Side-chain replacements in a minibinder against CdiI

The target is the ribonuclease toxin immunity protein CdiI from Stenotrophomonas: MIMLSLFEAYDDRDPQWVAKAYFDRIYELGIFVRVVGQLSSGNGYGVDGAYCAFPDPDSFYEEDRFEGVRFIYGQGDGAETLFLSGAEFFALMEAACKSYVESAGEGGVELIKIISESPLR

The starting binder has 92 residues: MASPEERRRRAAEYAAVGRKLLRALKMRGVPAPLTRALVKRFLEIAETDPEKREELAALIDEFYDVKDSGGGSLASEERKSELVARIIAILQ

Modelled complex:
């Protein structure tokens, strides 16, 4: 089955739309498995207009000392920011991975292993 | 001998480039401990090695030029990853 996105219809009333848009963007680029590998290890990853970052309490810069997992989607002044708890983040990432595996995308077996072994559980 | 104001101006300049470097590394998935170490090393190099400072600044500028003009293509995303790899190689 060819899927255009991992998440079914959502709009700006969906409280998680920023994060869903992030995962759909990574999927559209064809780098989903690679990026989930980074995220599942607690490492952020960003592309143009779609960013996911983890807090770093030891950072030199105060903007990195936040709580939760930060998503940004959009360009310039139109960009929207969303913070998810660790539990909300992991549940949403699992949902994205389930959808990806159902699409029969390459690397589904590796993805299942990556998620099962994630220290973020 | 540089004036106190000139030293402050240079320190602020290097810190701003360091923040740009930090963001670039995080955008390419570099783990936080390594990111902190690399930014610290950049700041040390900025004080002591003008040739490497200029090379690193040019690569960081190119990363943001690609980001600002790339339109979100996979090719531009891969170019940004290549630039980060080169920056890491110089800093390691």
């Amino acid at each position: 089955m060819i899927m255009l996105s991992l998440f079914e219809a959502y709009d700006d009333r969906d409280p998680q739309w920023v994060a869903k848009a992030y995962f759909d963007r990574i999927y559209e680029l064809g780098i989903f498995v690679r990026v989930v590998g980074q995220l599942s290890s607690g490492n952020g990853y960003g592309v143009d207009g779609a960013y996911c970052a983890f807090p770093d309490p030891d950072s030199f810069y105060e903007e990195d000392r936040f709580e939760g997992v930060r998503f940004i989607y959009g360009q310039g002044d139109g960009a929207e920011t969303l913070f998810l708890s660790g539990a909300e983040f992991f549940a949403l990432m699992e949902a994205a991975c389930k959808s990806y595996v159902e699409s029969a995308g390459e690397g589904g077996v590796e993805l299942i292993k990556i998620i099962s072994e994630s220290p973020l559980r | 001998m540089a004036s106190p104001e000139e030293r402050r101006r240079r320190a602020a300049e290097y810190a701003a480039v360091g923040r740009k470097l930090l963001r670039a590394l995080k955008m390419r998935g570099v783990p936080a401990p390594l990111t902190r170490a690399l930014v610290k090393r950049f700041l040390e190099i900025a004080e002591t090695d003008p040739e490497k400072r200029e090379e690193l600044a040019a690569l960081i500028d190119e990363f943001y030029d690609v980001k600002d003009s790339g339109g979100g293509s996979l090719a531009s995303e891969e170019r940004k990853s290549e630039l980060v790899a080169r920056i890491i190689a110089i800093l390691q």

The site on the target includes a strand carrying Tyr45, Gly46 and Val47, and an acidic stretch from Asp56 to Asp64 that also presents the rings of Phe60 and Tyr61. All structures and binding changes here come from computer prediction, with no laboratory measurement. Each mutant is made from the template, the best binder so far, and its replacements carry forward only if it becomes the new template.

Arg23Glu/Glu77Arg is far less likely to bind, by the model. In the template, Arg23 forms a salt bridge with target Glu63, while Glu77 rests on target Val47 and hydrogen-bonds to the Asp48 backbone. The mutant cannot be placed reliably. Both reversals may disturb these contacts, but their effects cannot be separated.

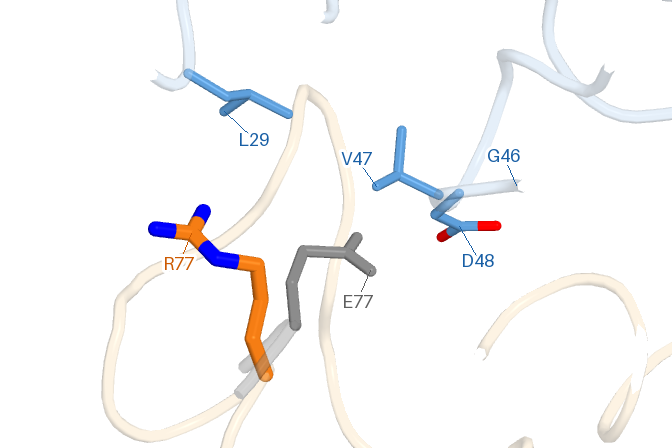
Glu77Arg near target Val47 and Asp48, with the old side chain gray, the new one orange and target residues blue. Only one of the repeated predictions is pictured each time, with dashes for its possible hydrogen bonds; a bond that most other predictions lack is treated as absent in the text.

Arg28Leu leaves predicted binding about the same, so the template stays. In this loop position, leucine keeps arginine's contact with target Tyr45 but loses its hydrogen bond to the Gly46 backbone. New contacts elsewhere, including a salt bridge from binder Lys67 to target Asp48, may compensate.

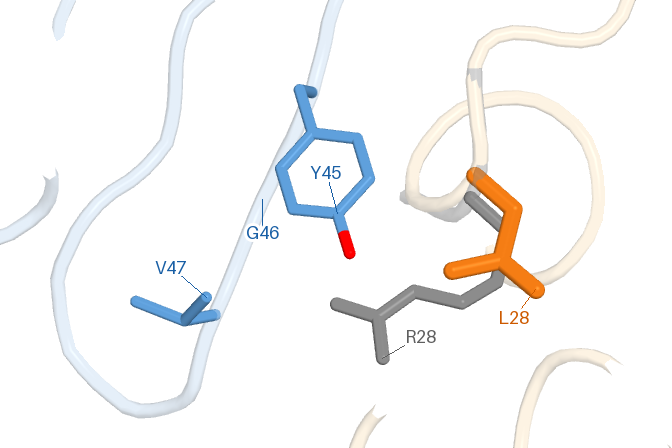
Arg28Leu beside target Tyr45, Gly46 and Val47.

Ala32Met/Ser81Lys comes out far behind in the prediction. Ala32 in helix 2 sits against target Asp56, and Ser81 in helix 4 only grazes target Tyr45. Methionine may be too large for the space, but with two replacements and no dependable structure, that remains a guess.

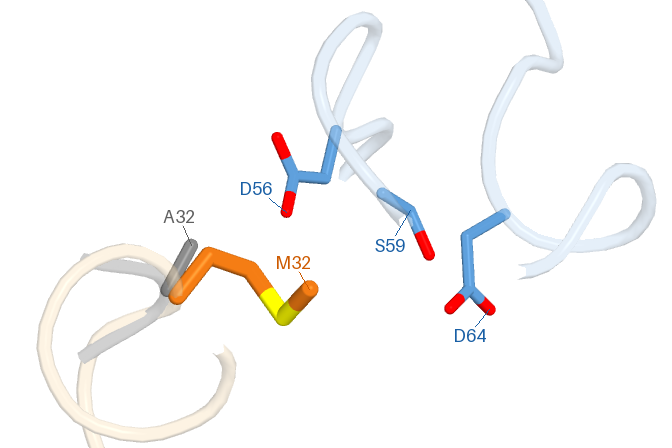
Ala32Met, overlaid on the template's pose, near target Asp56, Ser59 and Asp64.

Met27Ile is predicted to strengthen binding and becomes the template. Both residues, at the end of helix 1, lie against target Tyr51 and make a backbone-to-backbone hydrogen bond with target Gly46. The branched isoleucine also presses against that glycine, a small difference that may not fully explain the gain.

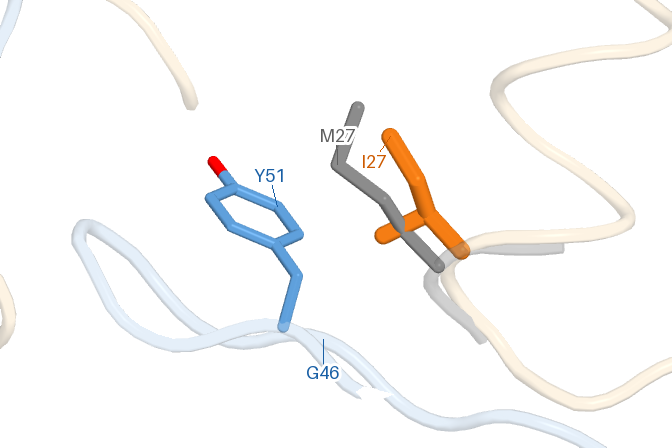
Met27Ile with target Gly46 and Tyr51.

Arg36Ala is far inferior by the score. Arg36 reaches from helix 2 to form salt bridges with target Asp56 and Asp58. Alanine has neither the reach nor the charge, and the model finds no convincing complex, which suggests that this pairing anchors the binder.

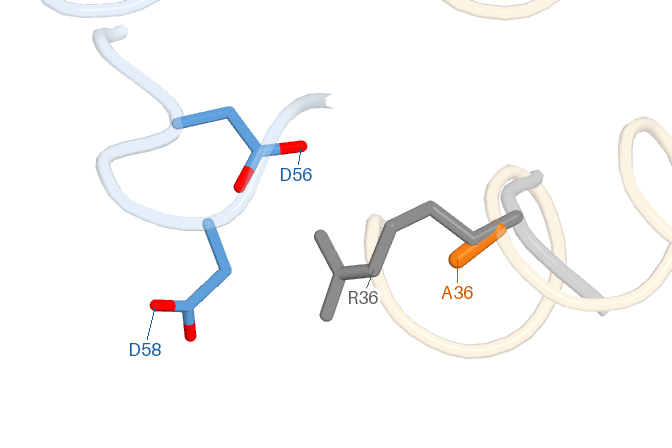
Arg36Ala with target Asp56 and Asp58.

Glu77Lys/Glu78Gln is predicted to weaken binding greatly. In helix 4 of the template, Glu77 contacts target Val47 and Asp48, and Glu78 forms a salt bridge with target Arg34. The mutant's placement is uncertain. Losing two negative charges and adding a positive one plausibly suits that arginine's surroundings poorly.

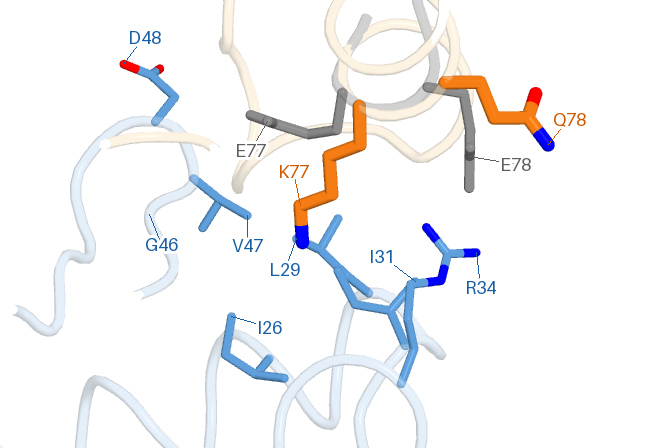
Glu77Lys/Glu78Gln, overlaid on the template's pose, near target Arg34, Val47 and Asp48.

With Arg19Phe, the model finds binding much less likely. Arg19 in helix 1 lies along target Tyr61 and forms a salt bridge with target Glu63. Phenylalanine could in principle meet the ring but cannot pair with the acid, which may be why no reliable pose emerges.

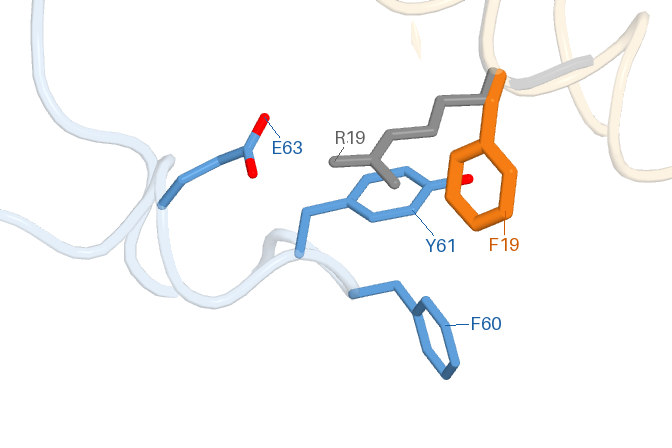
Arg19Phe, overlaid on the template's pose, near target Phe60, Tyr61 and Glu63.

Arg36Leu/Glu78Gln falls far behind in the prediction. It removes the charges that pair with target Asp56, Asp58 and Arg34, and has no settled placement. Given the alanine result, losing binder Arg36 could be enough, although neither replacement is isolated here.

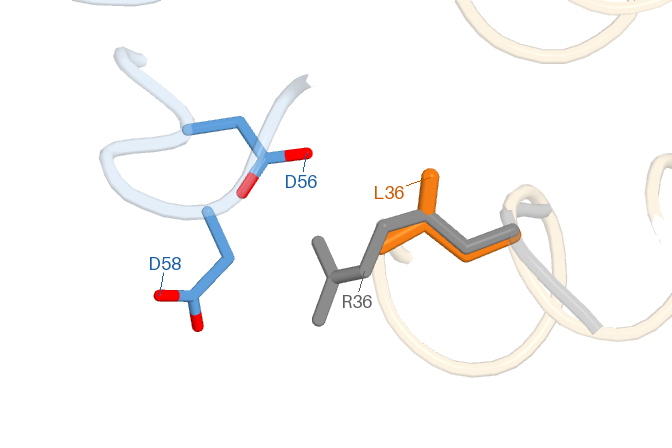
Arg36Leu, overlaid on the template's pose, with target Asp56 and Asp58.

By the score, Leu74Ala/Glu78Gln is greatly inferior. Leu74 only brushes target Leu29 and Ile31, whereas Glu78 pairs with target Arg34. The complex is again uncertain. Every mutant containing Glu78Gln has fared badly, which points to that salt bridge, but each carries a second replacement.

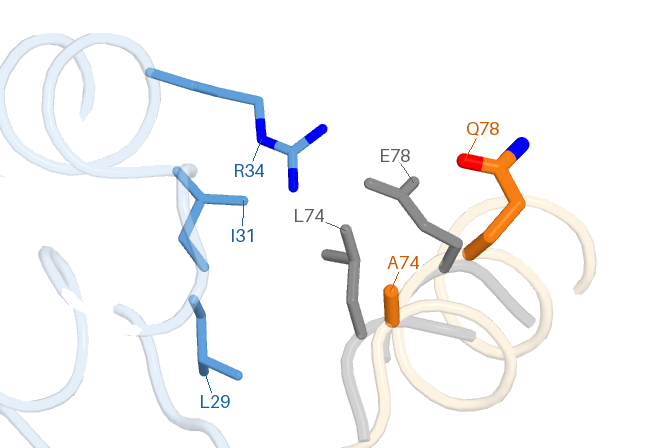
Leu74Ala/Glu78Gln with target Leu29, Ile31 and Arg34.

Arg28Ser/Gly72Leu comes out ahead in the prediction, and both replacements join Ile27 in the template. Ser28 gives up arginine's contacts with target Tyr45 and Gly46 and just skims Gly44. In another binder loop, Gly72's backbone hydrogen bond to target Arg25 gives way to leucine resting against target Leu29. That hydrophobic contact may outweigh the losses, but other contacts shift too, and neither replacement can take sole credit.

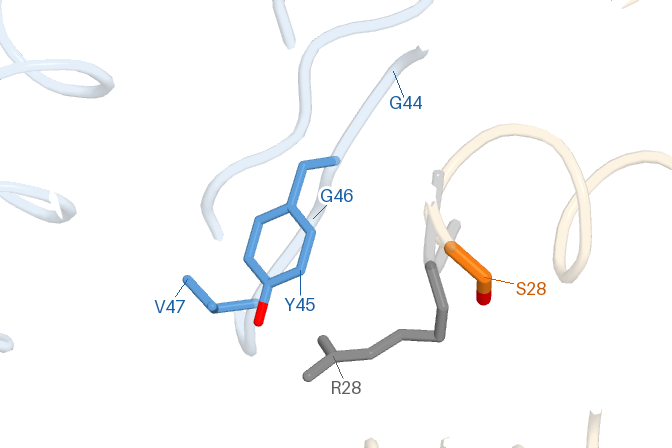
Arg28Ser beside target Gly44, Tyr45 and Gly46.

Ile27Met comes out about level in the prediction, so isoleucine stays. Methionine now makes the same contacts as isoleucine with target Gly46 and Tyr51. Isoleucine's earlier advantage therefore seems to depend on the surrounding sequence.

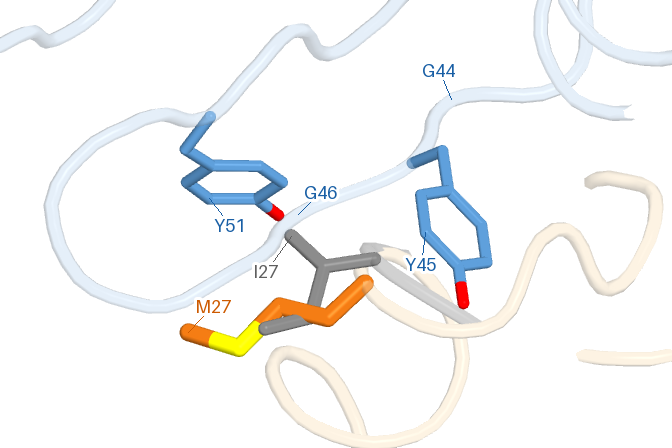
Ile27Met with target Tyr45, Gly46 and Tyr51.

Lys26Glu/Glu77Asp is much less likely to bind, according to the model. Lys26 in helix 1 forms a salt bridge with target Asp64 and hydrogen-bonds to the target's Phe54 backbone, while binder Glu77 now hydrogen-bonds to target Tyr45. No trustworthy pose results. Glutamate probably repels the acidic stretch, and the shorter aspartate may not reach the tyrosine.

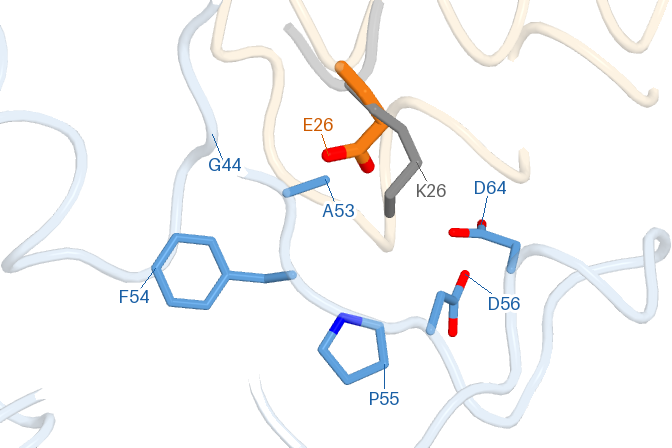
Lys26Glu, overlaid on the template's pose, near target Phe54, Asp56 and Asp64.

Lys40Met/Glu77Phe is predicted to weaken binding sharply. Lys40 lies against target Phe60, whereas methionine finds no lasting partner. Phe77 trades the hydrogen bond to target Tyr45 for contacts with a target patch including Val47, Tyr51 and Ile72, but the binder sits differently. A well-surrounded new side chain need not mean a better interface overall.

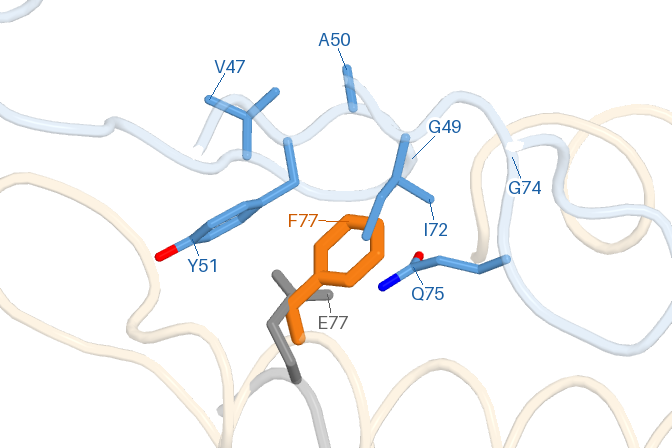
Glu77Phe, with the template overlaid on the new pose, near target Val47, Tyr51, Ile72 and Gln75.

Ala15Asp is inferior by the score. Ala15 in helix 1 hydrogen-bonds to target Tyr61 through its backbone. Aspartate also bonds to that tyrosine and rests against it, but binder Arg19 loses its own backbone bond there. The larger, charged side chain may unsettle the fit beside an already acidic surface.

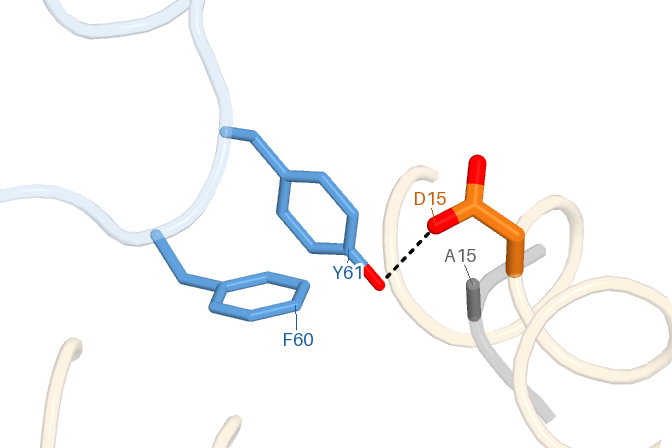
Ala15Asp with target Phe60 and Tyr61.

Lys26Gln makes binding less likely in the model. Glutamine holds target Asp64 by a hydrogen bond instead of a salt bridge and loses the bond to the Phe54 backbone. Binder Ala15 and Arg19 also lose backbone bonds to target Tyr61. Although salt bridges appear elsewhere, positive charge at position 26 seems to matter.

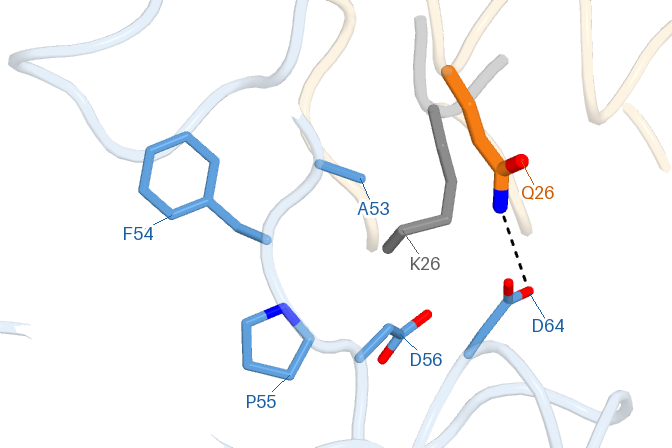
Lys26Gln near target Phe54, Asp56 and Asp64.

Leu22Asn is superior by the score and becomes the template. Leu22 in helix 1 touches target Tyr61 and Asp64. Asparagine keeps the ring contact and hydrogen-bonds to the aspartate, probably making a better neighbor for a charged group. Binder Lys26 also gains a salt bridge with target Asp56, while binder Arg23 loses its bridge to target Glu63.

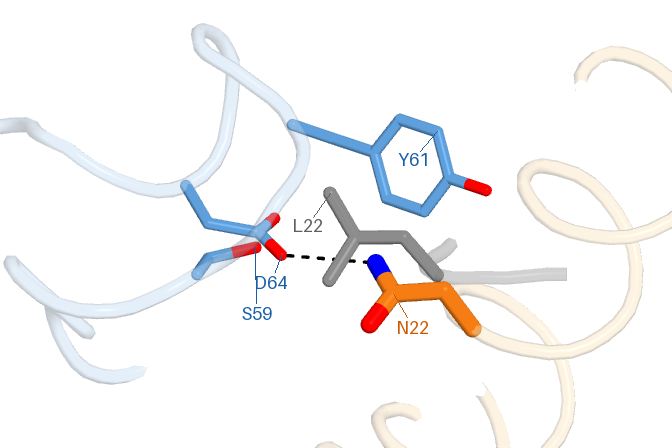
Leu22Asn with target Ser59, Tyr61 and Asp64.

The best design carries Leu22Asn/Met27Ile/Arg28Ser/Gly72Leu. It comes out far ahead of the start in the prediction, with a confidently modelled interface: MASPEERRRRAAEYAAVGRKLNRALKISGVPAPLTRALVKRFLEIAETDPEKREELAALIDEFYDVKDSGGLSLASEERKSELVARIIAILQ

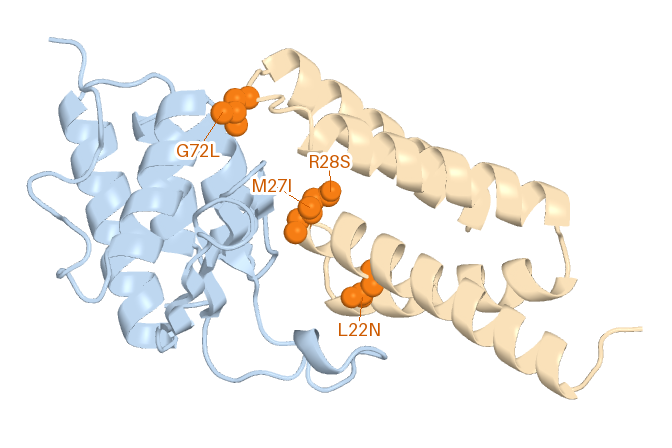
The final complex, with the target pale blue, the binder pale orange and side chains that differ from the start as orange spheres.

The predictions favor long, positive binder side chains facing the target's acidic stretch: Arg19 against Tyr61 and Glu63, Lys26 against Asp56 and Asp64, and Arg36 against Asp56. Nearby on the binder, they prefer hydrogen-bonding asparagine to leucine at position 22, and alanine to aspartate at 15. Binder Val39 and Lys40 cover target Phe60.

Along the target strand, they favor a hydrophobic residue at binder position 27, touching target Tyr51 with its backbone bonded to target Gly46. A small serine at binder position 28 is favored together with leucine at 72, which finally rests against target Arg25.

The clearest thing to avoid is removing the positive charge at binder position 19, 26 or 36. Binder Glu77, Glu78 and the small Ala32 also look worth keeping, although that evidence comes only from paired replacements.